Client: My target is a DUF3908 family protein from Priestia megaterium: MAYTFGEFKEEVKNRNFFGRQKYVSIVEDIQKLYDESTIKFFYPKNLTNDKEKELYIFFQDGYLLIQVDGQPQNKYQHYYCKPVSKTLVTSEYGVEELKVEFNNSQTLIFNDLADSNSEWRAEYTDYIKELYKII

The starting antibody Fv, numbered sequentially along each chain, is: VH: EVQLVESGGGLVQPGGSLRLSCAASGFSKGLTYWHWVRQAPGKGLEWLGEILSGTGEKDYADSVKGRFTISADTSKNTAYLQMNSLRAEDTAVYYCARFDSSFTEDGQEYWGQGTLVTVSS VL: DIQMTQSPSSLSASVGDRVTITCRASQDVKWFVAWYQQKPGKAPKLLIYSADKLESGVPSRFSGSGSGTDFTLTISSLQPEDFATYYCQQSWGDEFTFGQGTKVEIK

What is the site like?

Consultant: It combines helices with loops. The target offers charged Glu11, Arg15, Arg20, Glu119 and Glu123, polar Asn16, Gln21 and Thr48, and aromatic or aliphatic surfaces at Tyr3, Phe17, Phe18, Val24, Leu47 and Trp120. The structures, and every verdict on whether an edit helps, hurts or makes no difference, are computed rather than measured. Each mutant is built on the best design so far, the baseline, and compared with it.

Client: What happens with heavy-chain S102G and light-chain G93D?

Consultant: The pair is predicted to strengthen binding and becomes the baseline. Heavy-chain Ser102 has no stable contact, whereas glycine hydrogen-bonds through its backbone to target Glu11, perhaps because it lets the loop bend more freely. Light-chain position 93 only grazes target Arg20 and Gln21 either way.

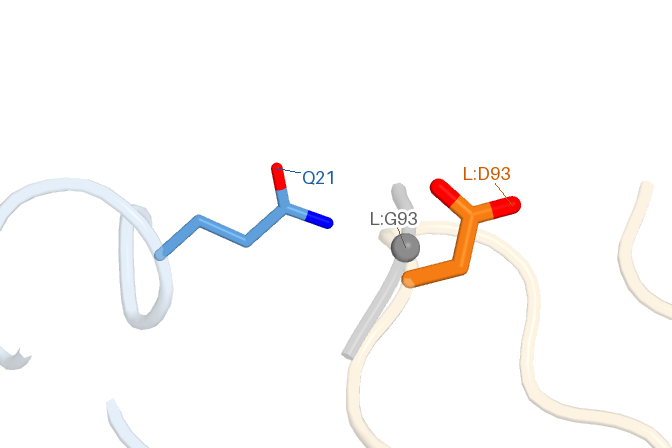
Light-chain G93D beside target Gln21, with the old side chain gray, the new one orange and the target blue. Dashes in these pictures mark polar contacts in a single prediction; the text counts only contacts that most of the models share.

Client: And heavy-chain L31G, K58R and F99E?

Consultant: This mutant is inferior by the score, so the baseline stays. Glu99 forms a salt bridge with target Arg15 in place of phenylalanine's packing, but Gly31 gives up leucine's contact with target Thr48 and Trp120. Position 58 loses a faint touch on target Phe18. The new charge pair may not repay the lost packing.

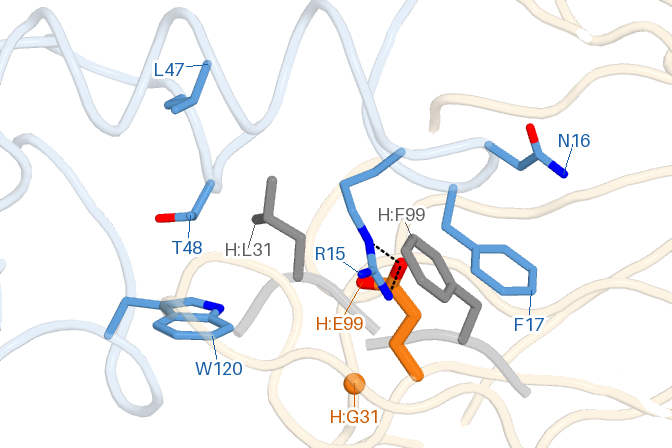
Heavy-chain F99E and L31G with target Arg15, Thr48, Trp120 and their neighbors.

Client: What about heavy-chain G54E, F99Y and T104G?

Consultant: Together they are predicted to boost binding, and all carry forward. Tyr99 keeps a ring against target Arg15, adds a hydrogen bond to it and reaches target Asn16. Glu54 rests on target Thr48, which glycine only skims, although it brings a like charge near target Glu119. Gly104 merely brushes the target. No single edit can take the credit.

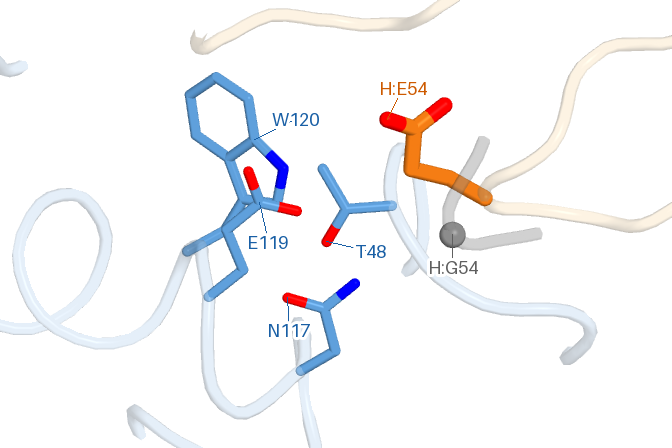
Heavy-chain G54E among target Thr48, Asn117, Glu119 and Trp120.

Client: How do heavy-chain L31I, E54G and Y99L fare?

Consultant: They are predicted to weaken binding sharply and are dropped. Gly54 loses the packing on target Thr48, and Leu99 still lies against target Arg15 but lacks tyrosine's hydrogen bond. Ile31 gains contact with target Phe18 while heavy-chain Glu50, Glu57 and Asp59 lose theirs, suggesting a disturbed fit around that ring.

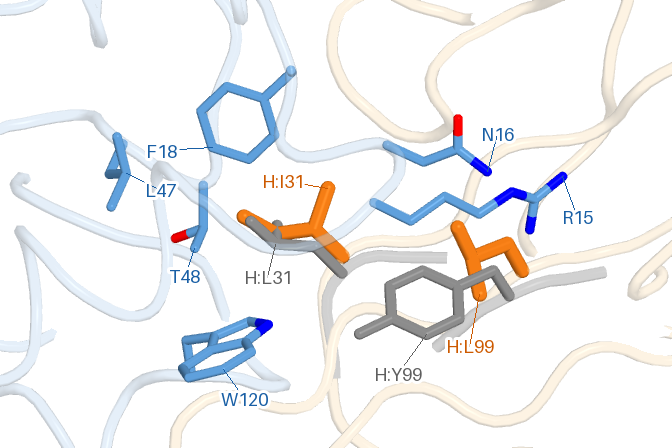
Heavy-chain L31I and Y99L with target Arg15, Asn16, Phe18 and Thr48.

Client: What of light-chain Y49E, W92Q and D93L?

Consultant: By the score this mutant is far inferior, and the baseline holds. Tyr49 lies against target Asn14 and Arg15, while Trp92 covers target Gln21 and Val24 and makes a backbone hydrogen bond to Gln21. Their polar replacements hardly reach the target. Leu93 picks up contact with Gln21, apparently too little to replace the broad aromatic surfaces.

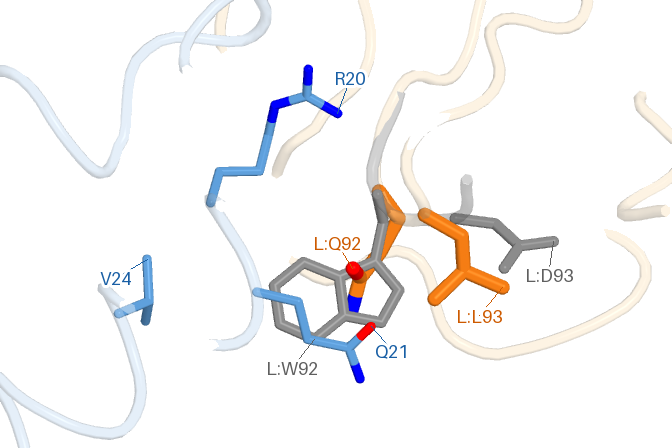
Light-chain W92Q and D93L near target Arg20, Gln21 and Val24.

Client: And heavy-chain G30A alone?

Consultant: It is superior by the score and joins the baseline. Glycine and alanine both just brush target Trp120, and light-chain Trp31 loses its packing on target Val24, so the contacts do not explain the gain. Alanine might steady the loop by restricting its backbone.

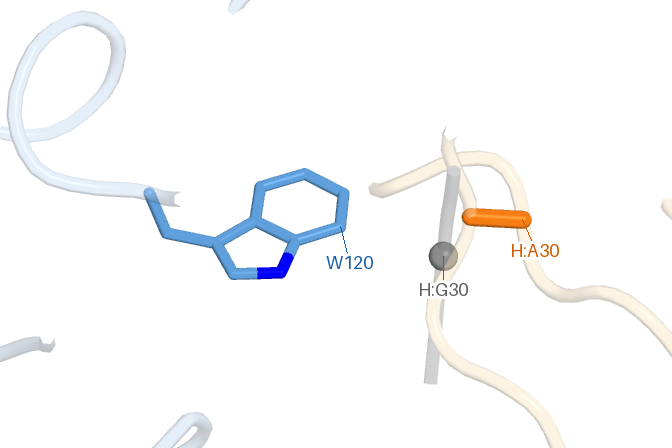
Heavy-chain G30A beside target Trp120.

Client: What does heavy-chain E50P do?

Consultant: It is predicted to diminish binding, so Glu50 stays. Proline preserves contact with target Phe18 but cannot supply glutamate's hydrogen bond to target Asn16, and heavy-chain Tyr99 also loses its packing there. The cost could come from the missing polar group or from proline's constraint on the backbone.

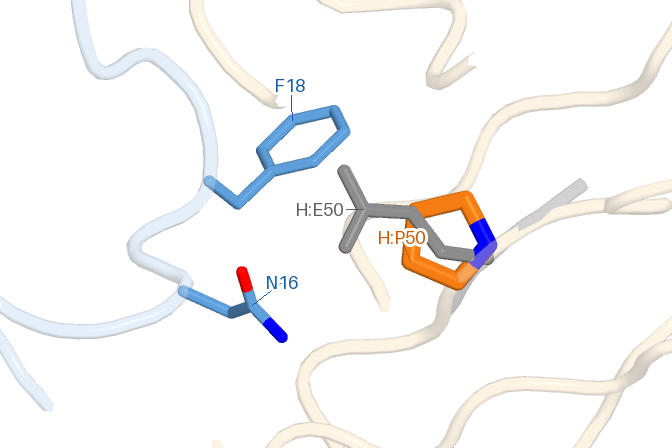
Heavy-chain E50P with target Asn16 and Phe18.

Client: How about heavy-chain Y99L, E105N and D106Q?

Consultant: This combination is predicted to strengthen binding and becomes the baseline. Leu99 retains packing on target Arg15 and Asn16 but drops the hydrogen bond that tyrosine now makes to target Glu11. Gln106 trades a salt bridge with Arg15 for a backbone hydrogen bond. Meanwhile, the backbones of heavy-chain Phe103, Gly104 and Asn105 gain hydrogen bonds to Glu11. Removing negative charge plausibly lets this CDR-H3 loop settle around the target's carboxylate. Y99L also appears in an earlier losing mutant, so a group's outcome cannot be assigned to each member.

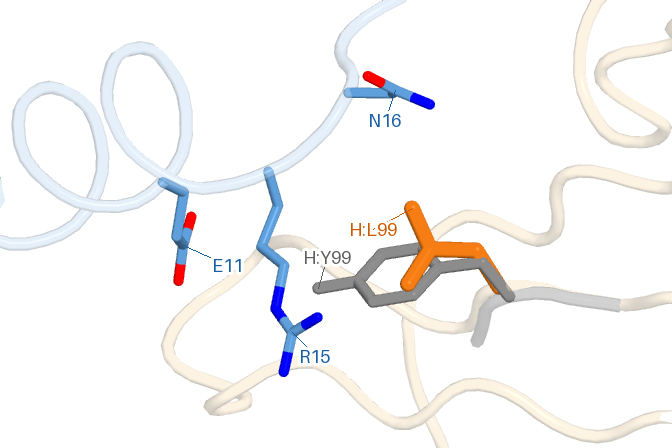
Heavy-chain Y99L with target Glu11, Arg15 and Asn16.

Client: What follows from heavy-chain G104S?

Consultant: Binding is predicted to weaken, and glycine is kept. Serine has no stable target contact. The backbone bonds from heavy-chain positions 103 and 104 to target Glu11 disappear, although Gly102 gains one. Glycine probably permits a turn that serine adopts less easily.

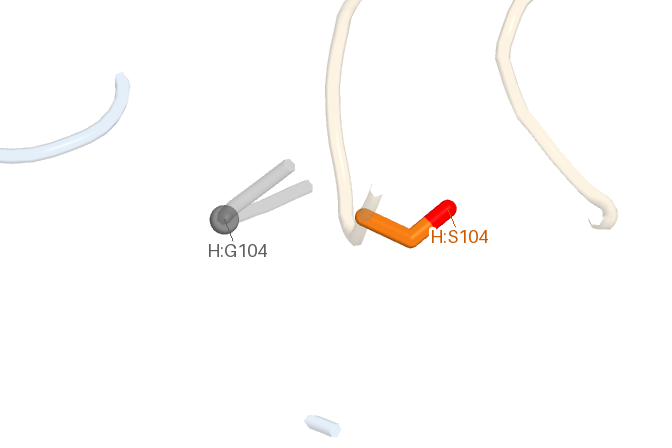
Heavy-chain G104S, with the old binder laid onto the new pose and no target residue close enough to draw.

Client: And heavy-chain F103E?

Consultant: The mutant is inferior by the score and is set aside. Phe103 nestles among target Tyr3, Leu47, Thr48, Trp120, Tyr124 and Tyr127, whereas glutamate holds on to none of them. Backbone bonds to target Glu11 go too. A carboxylate seems poorly suited to this largely hydrophobic pocket.

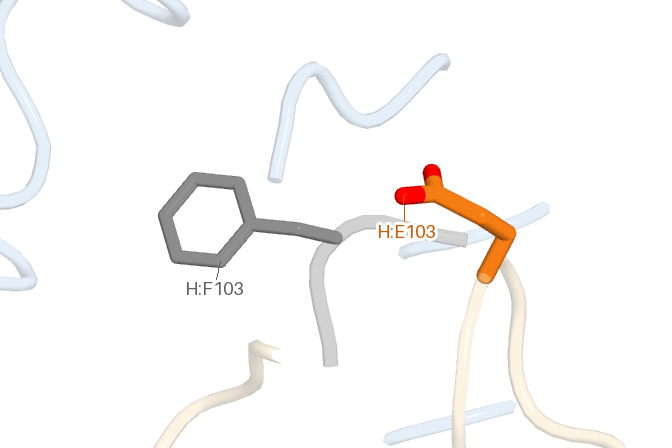
Heavy-chain F103E, with the old binder overlaid on the new pose and no target residue within drawing range.

Client: What about heavy-chain K29I with Y33F?

Consultant: They are predicted to diminish binding greatly, and neither is kept. Lys29 forms a salt bridge with target Glu123 and hydrogen-bonds to the backbone of target Glu119; isoleucine's side chain can do neither. Phe33 preserves the ring's packing but lacks the hydroxyl that bonds to the backbone of target Phe18. CDR-H3 also loses bonds to target Glu11. These polar contacts likely matter, though their shares are unresolved.

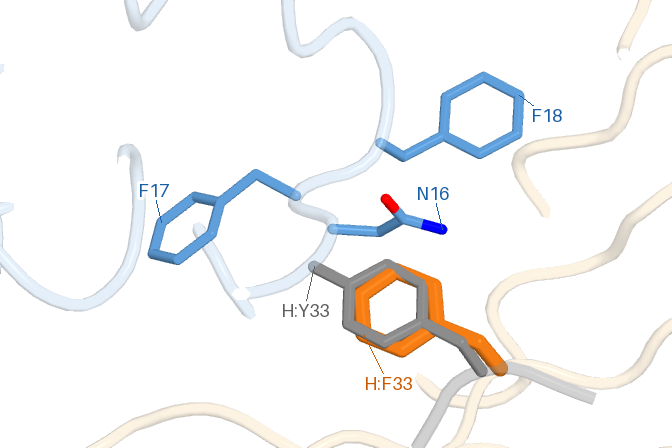
Heavy-chain Y33F against target Asn16, Phe17 and Phe18.

Client: How does heavy-chain F103L do with light-chain K53G and D94Q?

Consultant: It is inferior by the score, leaving the baseline in place. Heavy-chain Leu103 reaches only Tyr3 and Trp120 in the target's pocket, suggesting that size matters as well as hydrophobicity. The light-chain edits could also contribute, since Gly53 loses packing on target Asn14 and Gln94 loses a glancing contact with target Arg20.

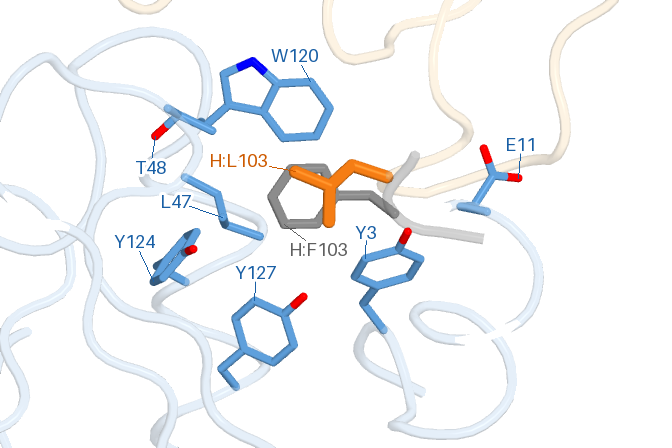
Heavy-chain F103L among target Tyr3, Leu47, Trp120, Tyr124 and Tyr127.

Client: And heavy-chain E57R with G104K?

Consultant: This pair is predicted to weaken binding substantially and is discarded. Position 57 touches target Phe18 either way. Lys104 gains a salt bridge with target Glu7 but forfeits the backbone bond to target Glu11, while heavy-chain Phe103 loses contact with target Glu11, Leu47 and Tyr127. As with serine, replacing this glycine appears to unsettle the turn.

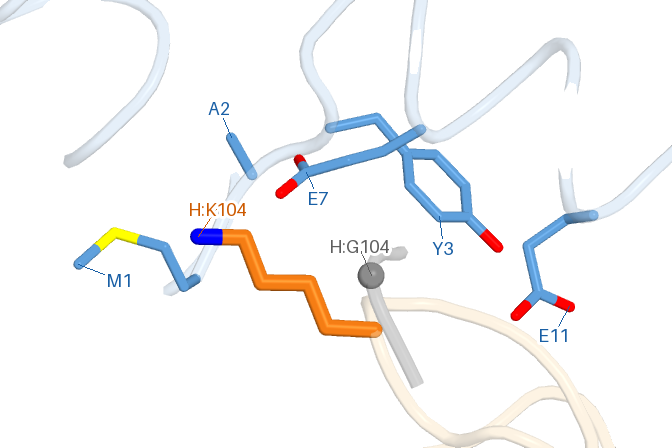
Heavy-chain G104K near target Met1, Tyr3, Glu7 and Glu11.

Client: What comes of heavy-chain Y33R and T55Q plus light-chain W92Y?

Consultant: The result is far inferior by the score, so none carries forward. Heavy-chain Arg33 bonds to the target backbone at Asn16 and Phe17 but leaves Phe18. Heavy-chain Gln55 exchanges packing on target Thr48 and Asn49 for a backbone bond to target Asp50, and light-chain Tyr92 misses target Val24. The whole pose shifts, making blame hard to place.

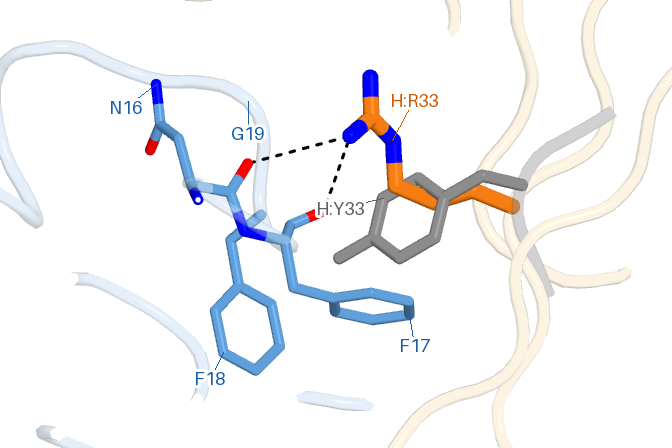
Heavy-chain Y33R with target Asn16, Phe17, Phe18 and Gly19.

Client: What about heavy-chain S53A and N105R?

Consultant: Predicted binding is essentially unchanged, and the baseline stays. Position 53 has no lasting contact in either form. Arg105 keeps the backbone bond to target Glu11 and adds packing on target Trp120 and a salt bridge with target Glu123. The contacts do not explain why these additions bring no clear benefit.

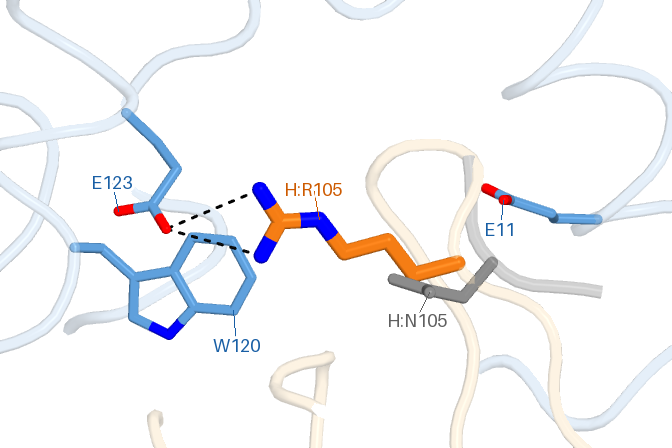
Heavy-chain N105R with target Glu11, Trp120 and Glu123.

Client: And heavy-chain E54S with light-chain W31Q and W92S?

Consultant: They are predicted to diminish binding severely and are not adopted. Heavy-chain Ser54 still meets target Thr48 and adds a backbone bond to target Asn117. Light-chain Gln31 keeps the hydrogen bond to target Lys13 without tryptophan's packing, and light-chain Ser92 only grazes target Gln21. Losing the large rings is a plausible cause, though no edit is isolated.

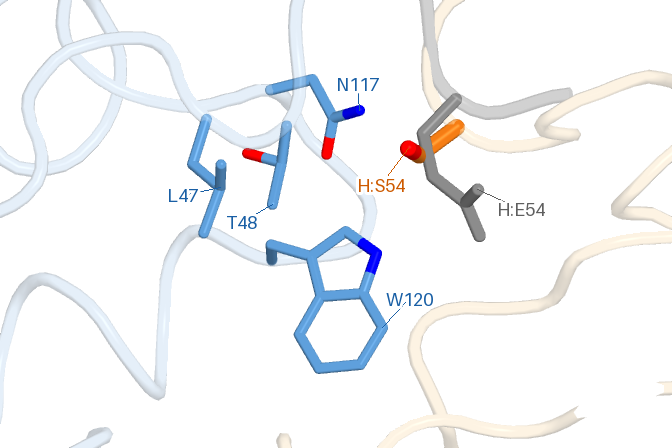
Heavy-chain E54S near target Leu47, Thr48, Asn117 and Trp120.

Client: Which design is best overall?

Consultant: The one carrying heavy-chain G30A, G54E, F99L, S102G, T104G, E105N and D106Q with light-chain G93D. It is far superior to the start by the score, and its interface is predicted with confidence. Its sequence is: VH: EVQLVESGGGLVQPGGSLRLSCAASGFSKALTYWHWVRQAPGKGLEWLGEILSETGEKDYADSVKGRFTISADTSKNTAYLQMNSLRAEDTAVYYCARLDSGFGNQGQEYWGQGTLVTVSS VL: DIQMTQSPSSLSASVGDRVTITCRASQDVKWFVAWYQQKPGKAPKLLIYSADKLESGVPSRFSGSGSGTDFTLTISSLQPEDFATYYCQQSWDDEFTFGQGTKVEIK

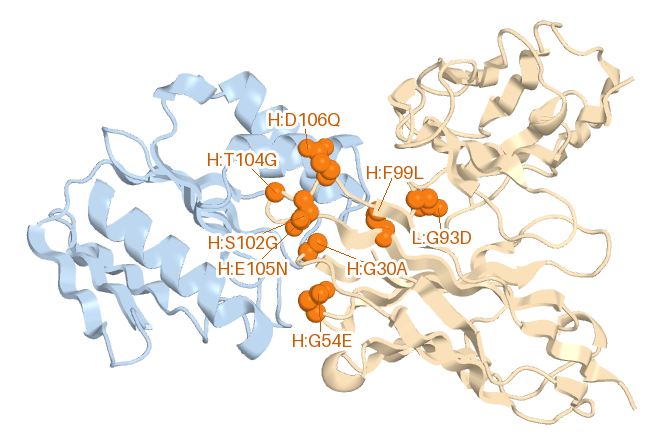
The final complex, with the target pale blue, the binder pale orange and side chains that differ from the start as orange spheres.

Client: What does this target want from a binder?

Consultant: The predictions favor a CDR-H3 that offers its backbone to target Glu11 and Arg15 and places a large hydrophobic ring in the pocket by target Tyr3 and Trp120. Single edits support heavy-chain Phe103 over glutamate, Gly104 over serine, Glu50 over proline and Ala30 over glycine.

Evidence from combined edits is less certain. It favors heavy-chain lysine at 29 facing target Glu123, tyrosine at 33 against target Phe18, leucine or tyrosine at 99, and non-acidic residues at 105 and 106. It also favors keeping light-chain Trp31, Tyr49 and Trp92 spread over the target between Lys13 and Val24.

The predictions argue against putting an acid in the pocket, adding a side chain at heavy-chain 104, or exchanging interface aromatics for polar residues. They favor preserving close packing and backbone hydrogen bonds over trading them for a new salt bridge.